The target is an integron cassette protein with an Hfx-Cass5 domain, from an unclassified Flavobacterium, and the binder is a nanobody. All complexes are modeled, and all binding outcomes are predictions drawn from them rather than measurements.

Target: MTDAIAEIGIDDMGRLFVRPAQQTFPHIYRTASEVHWDAARGYLYAPAALKGWTRQQWYSHIIDVVRLEAYCMLEVTAATRFINLEEGFGS

Starting nanobody: EVQLVESGGGLVQPGGSLRLSCAASGVTGTITFVGWFRQAPGKGREFVATHVSNIFLDRTNYADSVKGRFTISRDNAGNSVYLQMNSLRAEDTAVYYCLFGVFDGSLGFVPYDYWGQGTQVTVSS

The two are predicted to dock like this:
């Protein structure tokens, strides 16, 4: 299964998030992976604490968790928006 | 340019075995995800076997229909991935695709998904 990414950004709690264009992932709640689904906001998110990783590494991890757990390929497209990210992200 | 080449498909009788290979060239980042997917005629592409390797996860998953019969593996350098398929059944007939997920921090928020061209596996008596 493939879906586009509508948004990648930092939410108001400082968490990196990835909003799918079409799909939902309510069953992604494994604390060992540190990737979760926020049903109210409609996106996947990583912890606010980066633990020595870059935001790009956390992004790649979110994508890999969704591939592994939900068998869904999330893809950046020309329509993907970047929200509250520092200059130079999402290049 | 990243290129993936699958090989090892063919015609085999029920109960037989095949080993699929997928070799990557031109990879400049880290391969954090490898997978085998298949597509039978008239159906959507379905996952068969996947492996994630990063500092949080080192996990392998199999579709329920292939557990105990198929084994995914990688070589030591990580640029080739294999699918050992044992006890093959007619319902395993499909085109098999490999997928590499590549992380390259210099490319921003774009882990590149690279698909092979596919290799046909046909299981018939």
């Amino acid at each position: 299964m493939t879906d586009a990414i509508a948004e990648i950004g930092i939410d108001d709690m400082g968490r990196l998030f990835v909003r799918p264009a079409q799909q939902t992932f309510p069953h992604i709640y494994r604390t060992a992976s540190e990737v979760h689904w926020d049903a109210a906001r409609g996106y996947l998110y990583a912890p606010a604490a980066l633990k020595g990783w870059t935001r790009q590494q956390w992004y790649s991890h979110i994508i890999d968790v969704v591939r592994l757990e939900a068998y869904c390929m999330l893809e950046v497209t020309a329509a993907t928006r970047f929200i509250n990210l520092e200059e130079g992200f999402g290049s | 340019e990243v290129q993936l080449v699958e090989s090892g498909g063919g015609l085999v009788q029920p109960g037989g075995s095949l080993r699929l290979s997928c070799a990557a060239s031109g990879v400049t980042g880290t391969i954090t995800f490898v997978g085998w997917f298949r597509q039978a005629p008239g159906k959507g592409r379905e996952f068969v076997a996947t492996h994630v390797s990063n500092i949080f996860l080192d996990r392998t998953n199999y579709a329920d229909s292939v557990k105990g019969r198929f084994t995914i593996s990688r070589d030591n350098a990580g640029n080739s991935v294999y699918l050992q398929m044992n006890s093959l059944r007619a319902e395993d007939t499909a085109v098999y695709y490999c997928l590499f997920g590549v992380f390259d921090g210099s490319l921003g928020f774009v882990p590149y998904d690279y698909w092979g061209q596919g290799t046909q596996v046909t299981v018939s008596s």

Numbering runs sequentially along each chain, not by an antibody scheme. The nanobody sits along the target's helical stretch from Gln56 to Glu69. Its CDR1 meets target Asp64 and Arg67, and its CDR2 covers Trp53, His61 and Leu68. CDR3 lies over Gln56 to Ser60 and reaches a hydrophobic patch around Ile8, Phe82 and Phe89, while framework residues touch Tyr71 and Met73.

Each mutant is built on the template, the best design so far. Substituted residues are the binder's, and their contact partners are the target's.

## Mutant 1: I55L, G108A, F109G

Ile55 in CDR2 rests on Trp53. In CDR3, Gly108 grazes Gln56, and Phe109 fills the hydrophobic patch. With these substitutions, predicted binding drops, and the model cannot place the binder reliably. Losing the Phe109 ring is a plausible cause, though the three effects cannot be separated.

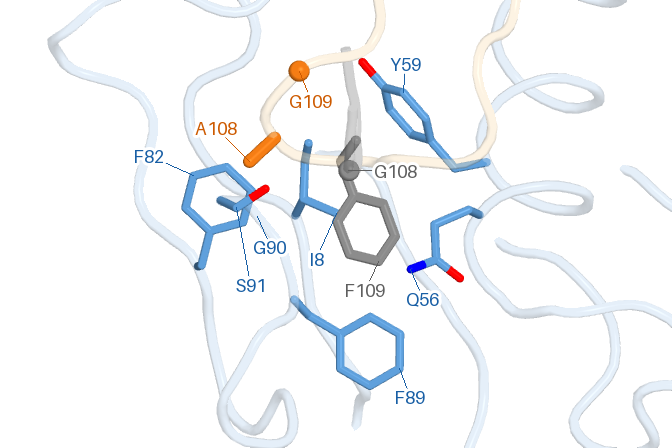
F109G and G108A overlaid on the template's pose near target Tyr59, Phe82 and Phe89, with old side chains gray, new ones orange and target residues blue. Each close-up shows one of several predicted models, with close polar atoms joined by dashes; a bond that most other predictions lack is treated as absent in the text.

## Mutant 2: F33W

Phe33 in CDR1 lies against Arg67. Introducing tryptophan leaves predicted affinity about the same. The larger ring keeps Arg67 and reaches Asp64 without evident benefit, so Phe33 stays.

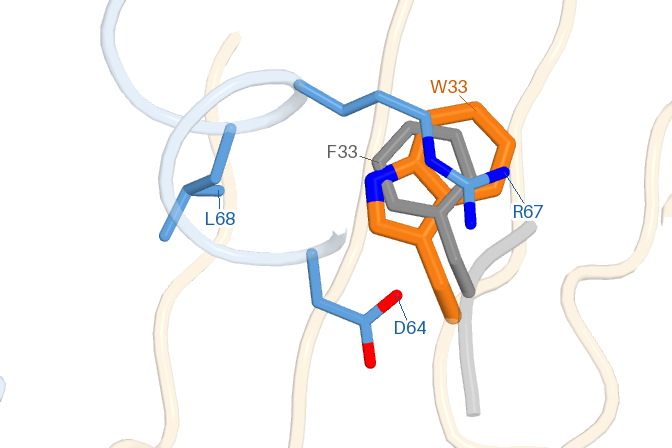
F33W beside target Asp64, Arg67 and Leu68.

## Mutant 3: F33L, F103Q, L107I

Phe33 touches Arg67, CDR3's Phe103 covers Gln56, Gln57 and Ser60, and Leu107 has no steady partner. Per the model, this set severely impairs recognition, leaving no dependable pose. Removing either aromatic ring could be responsible.

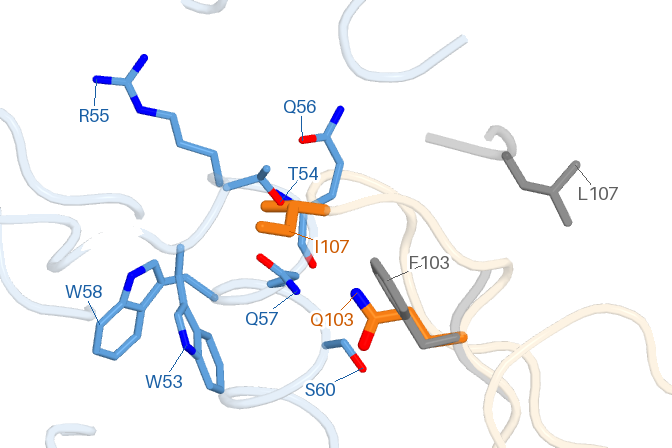
F103Q and L107I overlaid on the template's pose near target Gln56, Gln57 and Ser60.

## Mutant 4: F33V

Valine alone replaces the ring beside Arg67. The mutant is predicted to bind far more loosely, and its placement is uncertain. A short, branched side chain probably cannot replace a flat face against arginine.

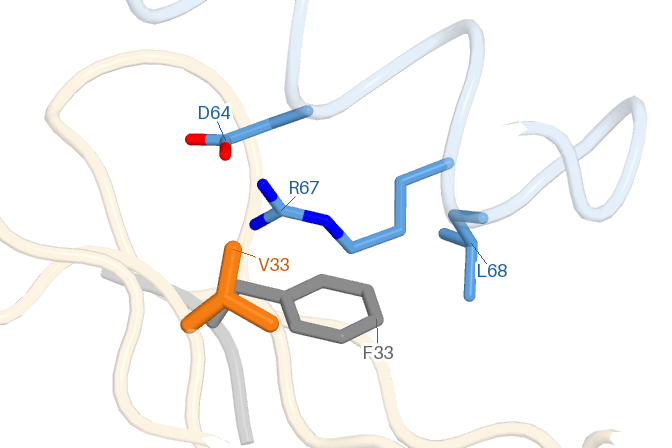
F33V beside target Asp64, Arg67 and Leu68.

## Mutant 5: T50S

Thr50 in CDR2 only brushes Leu68. The predicted change in binding is negligible. Serine brushes Leu68 too, suggesting that threonine's methyl group contributes little. Binder Trp115 picks up Met73, but the template is retained.

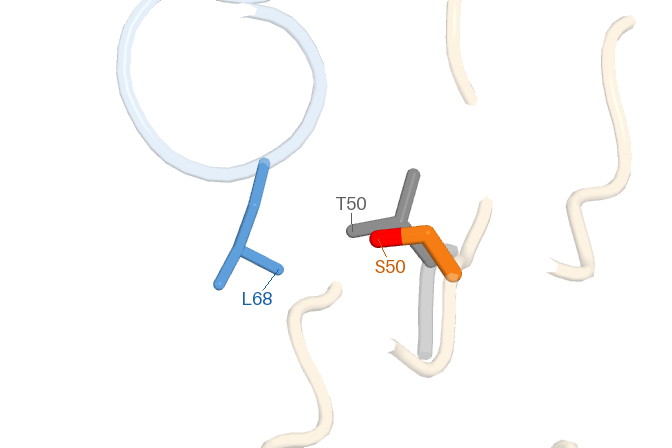
T50S beside target Leu68.

## Mutant 6: P111L

Pro111 in CDR3 leans on Tyr59. Of the template and the leucine mutant, the template is by far the better predicted binder. The mutant finds no settled pose, so contacts offer no explanation; branched leucine may fit poorly here.

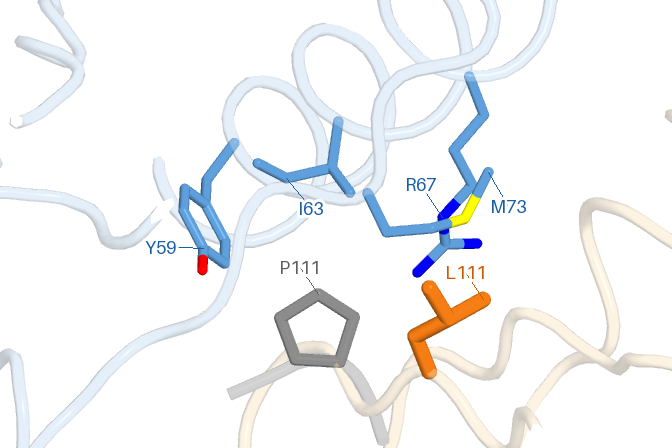
P111L overlaid on the template's pose near target Tyr59, Ile63 and Arg67.

## Mutant 7: L99T

Leu99, at the base of CDR3, touches Met73. With threonine, modeled binding falls steeply and docking becomes unreliable. The smaller, more polar residue may weaken this hydrophobic contact or the loop's own support.

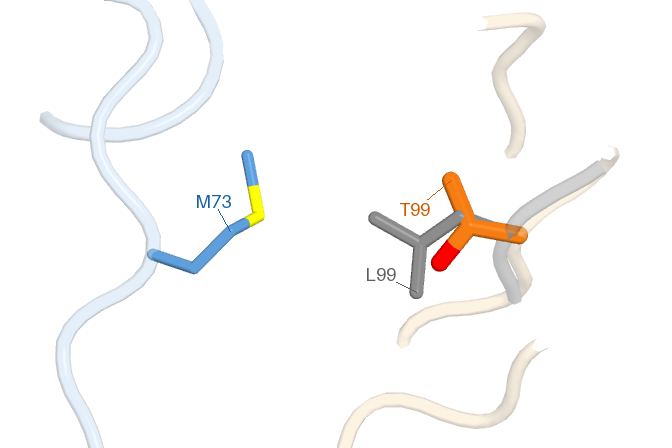
L99T overlaid on the template's pose near target Met73.

## Mutant 8: F56L, G101F, G108N

Phe56 in CDR2 nestles among Glu34, Trp53, Trp58 and His61, while CDR3's Gly101 and Gly108 skim Arg67 and Gln56. Introducing all three substitutions greatly decreases predicted affinity, with no trustworthy pose. Replacing the glycines may crowd CDR3, but no substitution is isolated.

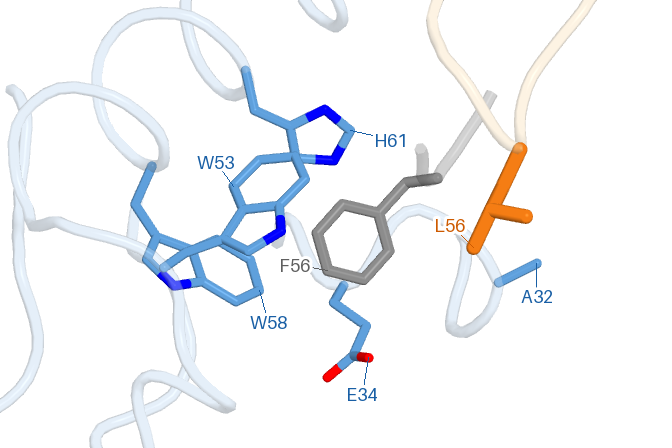
F56L overlaid on the template's pose near target Glu34, Trp53, Trp58 and His61.

## Mutant 9: F33H

Histidine takes the place of the phenyl ring against Arg67. The model indicates badly impaired recognition and cannot settle the complex. Since phenylalanine and tryptophan both serve, the site seems to need a large, mostly nonpolar ring.

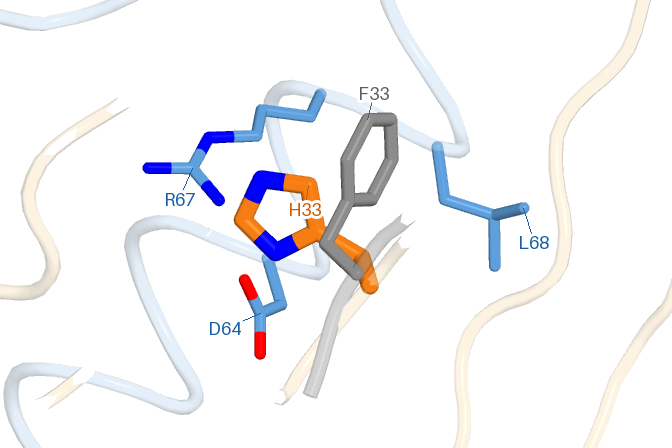
F33H overlaid on the template's pose near target Asp64, Arg67 and Leu68.

## Mutant 10: P111K

Lysine replaces the proline touching Tyr59. This mutant is predicted to bind far more tightly and becomes the template. Lys111 runs along Ser60 and Ile63, hydrogen-bonds to Ser60 and forms a salt bridge with Asp64. Its slender chain and charged tip probably suit this helix face as leucine does not. The gain comes despite losing the Leu99 contact with Met73 and the Phe109 backbone hydrogen bond to Tyr59.

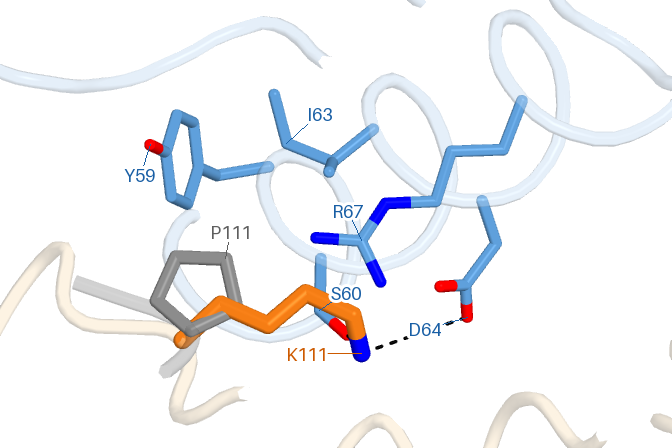
P111K beside target Tyr59, Ser60, Ile63 and Asp64.

## Mutant 11: V110P

Val110 in CDR3 makes only glancing contact with Tyr59. The predicted change in binding is an increase, and proline is carried forward. Pro110 rests against Gln56 and Phe89, while binder Phe109 gains Val76 and Lys111 gains Tyr59. Proline may both add nonpolar contact and stiffen the loop in a useful shape.

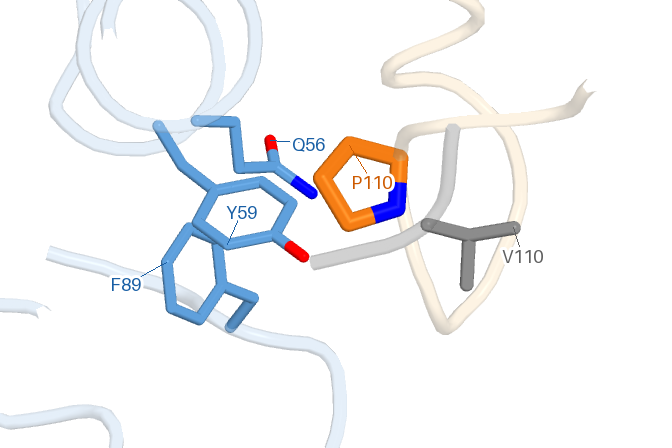
V110P beside target Gln56, Tyr59 and Phe89.

## Mutant 12: V52L, I55P, F56L

In the current template's CDR2, Val52 touches Asp64 and Leu68, Ile55 touches Trp53, and Phe56 touches Lys51, Trp53 and Trp58. Of the two designs, the mutant is the better predicted binder, and all three substitutions are kept. Leu52 adds Val65, Pro55 retains Trp53, and Leu56 trades Lys51 for Glu34 and His61. The loop seems to fit more closely, though the credit cannot be divided. F56L, also present in mutant 8, is evidently acceptable in this setting.

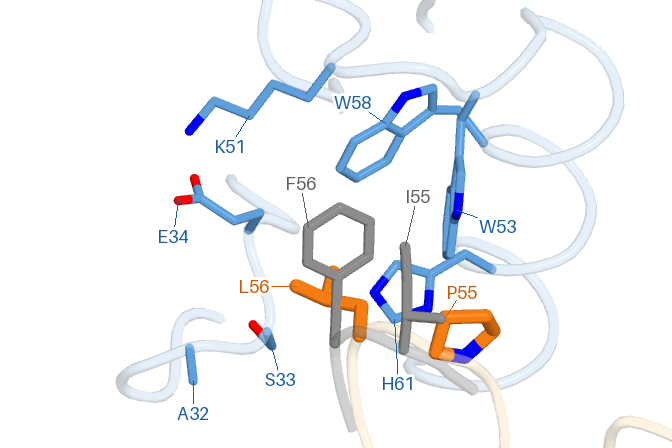
F56L and I55P beside target Glu34, Trp53, Trp58 and His61.

## Mutant 13: L56D

Leu56 sits among Glu34, Trp53, Trp58 and His61. With aspartate, binding drops sharply, per the model. Asp56 merely skims Ala32 and Trp53. A carboxylate is probably unwelcome between aromatic rings and near acidic Glu34.

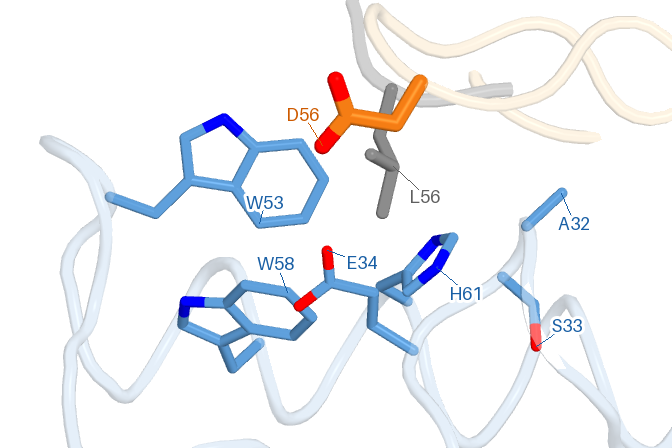
L56D beside target Glu34, Trp53, Trp58 and His61.

## Mutant 14: F109D

Phe109 lies among Ile8, Tyr59, Val76, Phe82 and Phe89. Introducing aspartate greatly lowers predicted affinity. Asp109 keeps only a faint touch on Tyr59, and new contacts from binder Phe103 and Leu107 do not compensate. A short, charged group likely leaves the hydrophobic patch unfilled.

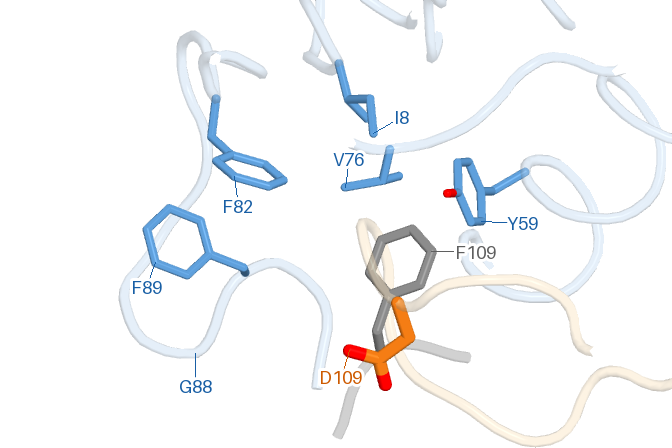
F109D beside target Ile8, Tyr59, Val76, Phe82 and Phe89.

## Mutant 15: K111M

Lys111 lines Tyr59, Ser60 and Ile63, with polar bonds to Ser60 and Asp64. Per the model, methionine impairs recognition. It preserves the packing but loses the hydrogen bond and salt bridge, which suggests that lysine's charged tip matters beyond its unbranched shape.

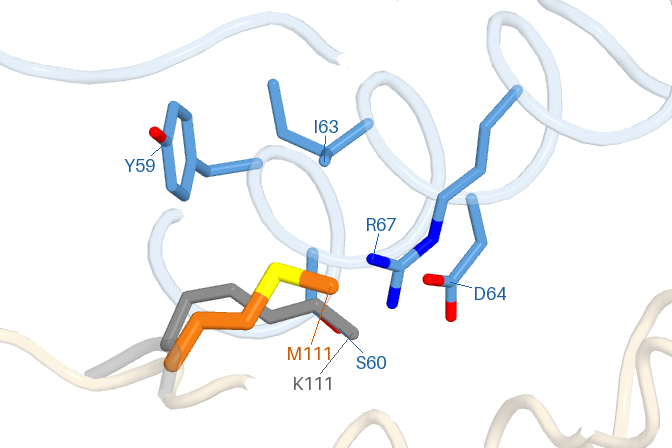
K111M beside target Tyr59, Ser60, Ile63 and Asp64.

## Mutant 16: T50V, L56F, L57R

In CDR2, Thr50 grazes Leu68, Leu56 occupies the Trp53 site, and Leu57 touches Ser33 and His61. The mutant is expected to bind much more loosely. Val50 presses on Leu68, Phe56 gains Lys51 but loses Trp53 and His61, and Arg57 finds no stable partner. Poorer coverage of His61 may contribute, but no single substitution can be blamed.

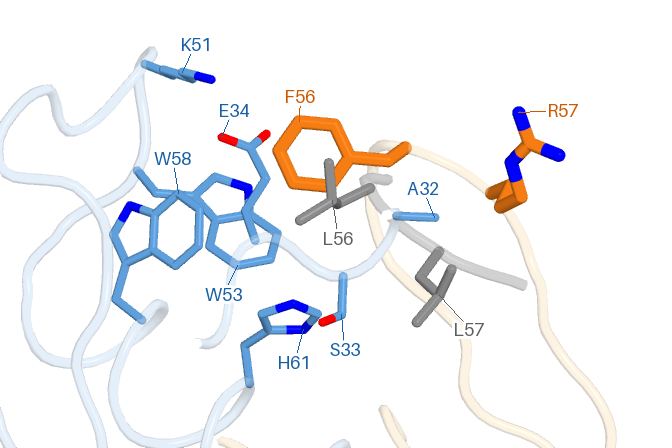
L56F and L57R beside target Ser33, Glu34, Trp53 and His61.

## Mutant 17: L56T

Threonine replaces the leucine between Glu34, Trp53, Trp58 and His61. The predicted change in binding is a decrease, milder than with aspartate. Thr56 holds Trp53 and His61 but loses Glu34 and Trp58, so it is probably too short to fill the site.

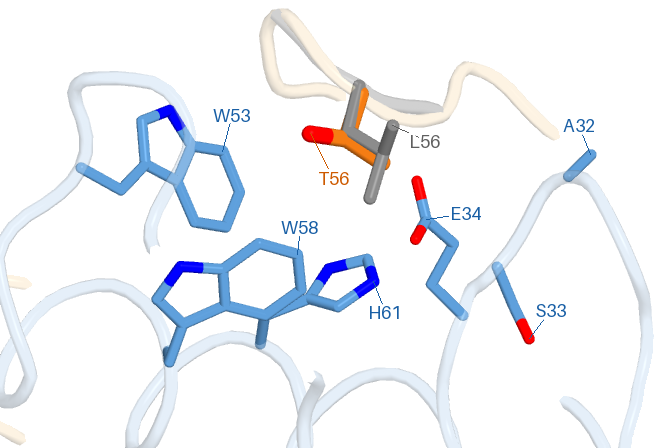
L56T beside target Glu34, Trp53, Trp58 and His61.

## Mutant 18: T50I

Isoleucine alone replaces the threonine that lightly meets Leu68. Between the two, the template is much the better predicted binder. Ile50 makes fuller contact with Leu68, yet binder Leu56 loses Glu34 and binder Asn61 loses its hydrogen bond to Tyr71. As serine was tolerated earlier, added bulk or the missing hydroxyl may be the trouble.

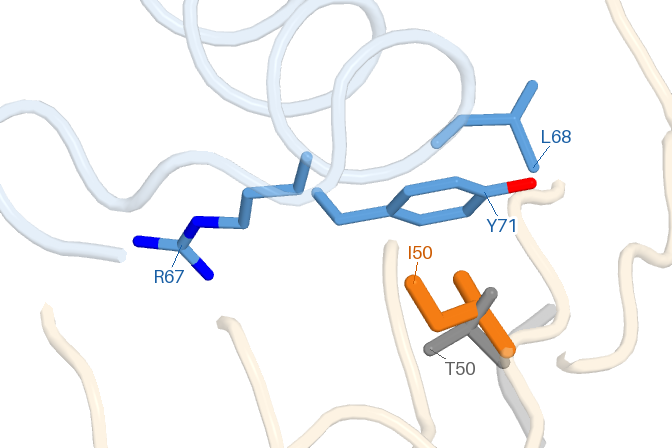
T50I beside target Arg67, Leu68 and Tyr71.

## Mutant 19: G101I, F103V, G105P

In CDR3, Gly101 skims Arg67, Phe103 covers Gln56, Gln57 and Ser60, and Gly105 skims Gln56. With these substitutions, modeled binding falls heavily and no convincing pose emerges. The lost ring, the lost glycine flexibility, or both could be responsible.

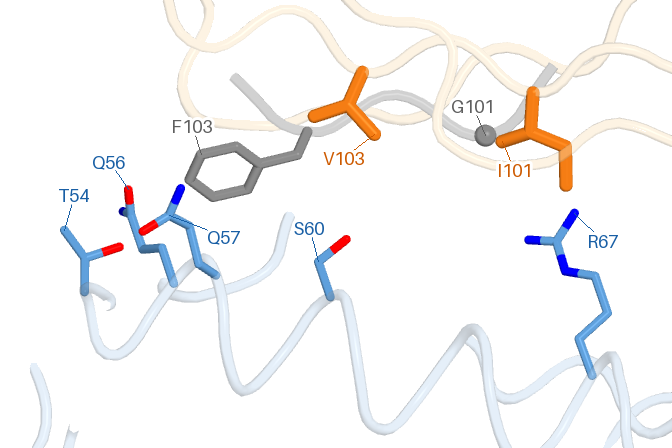
F103V and G101I overlaid on the template's pose near target Gln56, Gln57, Ser60 and Arg67.

## The best design

Mutant 12 is the best overall, carrying V52L, I55P, F56L, V110P and P111K. It is predicted to bind far better than the starting nanobody, with a confidently modeled interface.

Final nanobody: EVQLVESGGGLVQPGGSLRLSCAASGVTGTITFVGWFRQAPGKGREFVATHLSNPLLDRTNYADSVKGRFTISRDNAGNSVYLQMNSLRAEDTAVYYCLFGVFDGSLGFPKYDYWGQGTQVTVSS

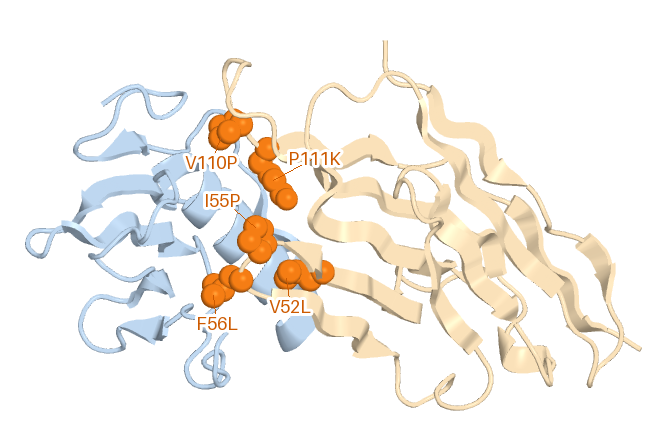
The whole final complex, with the target pale blue, the binder pale orange and side chains that differ from the start as orange spheres.

## What this target wants

The predictions favor hydrophobic anchors on either side of the target's helical stretch. Binder Phe109 fills the patch around Ile8, Phe82 and Phe89, with Pro110 beside it. Binder Leu56 fits among Trp53, Trp58 and His61, in a CDR2 that also carries Leu52, Pro55 and Leu57.

Along the helix, the models prefer lysine at binder position 111, reaching Ser60 and Asp64, and phenylalanine or tryptophan at 33, against Arg67. Position 50 does best with a small hydroxyl-bearing residue. Salt bridges from binder Arg59 to Glu69 and binder Asp113 to Arg67 appear in both the starting and final designs but are untested.

The predictions disfavor aspartate at either anchor, threonine at 56 or 99, valine or histidine at 33, isoleucine at 50, and leucine or methionine at 111. Every mutant replacing Phe103 or a CDR3 glycine also fares worse, though those substitutions are only tested in combination.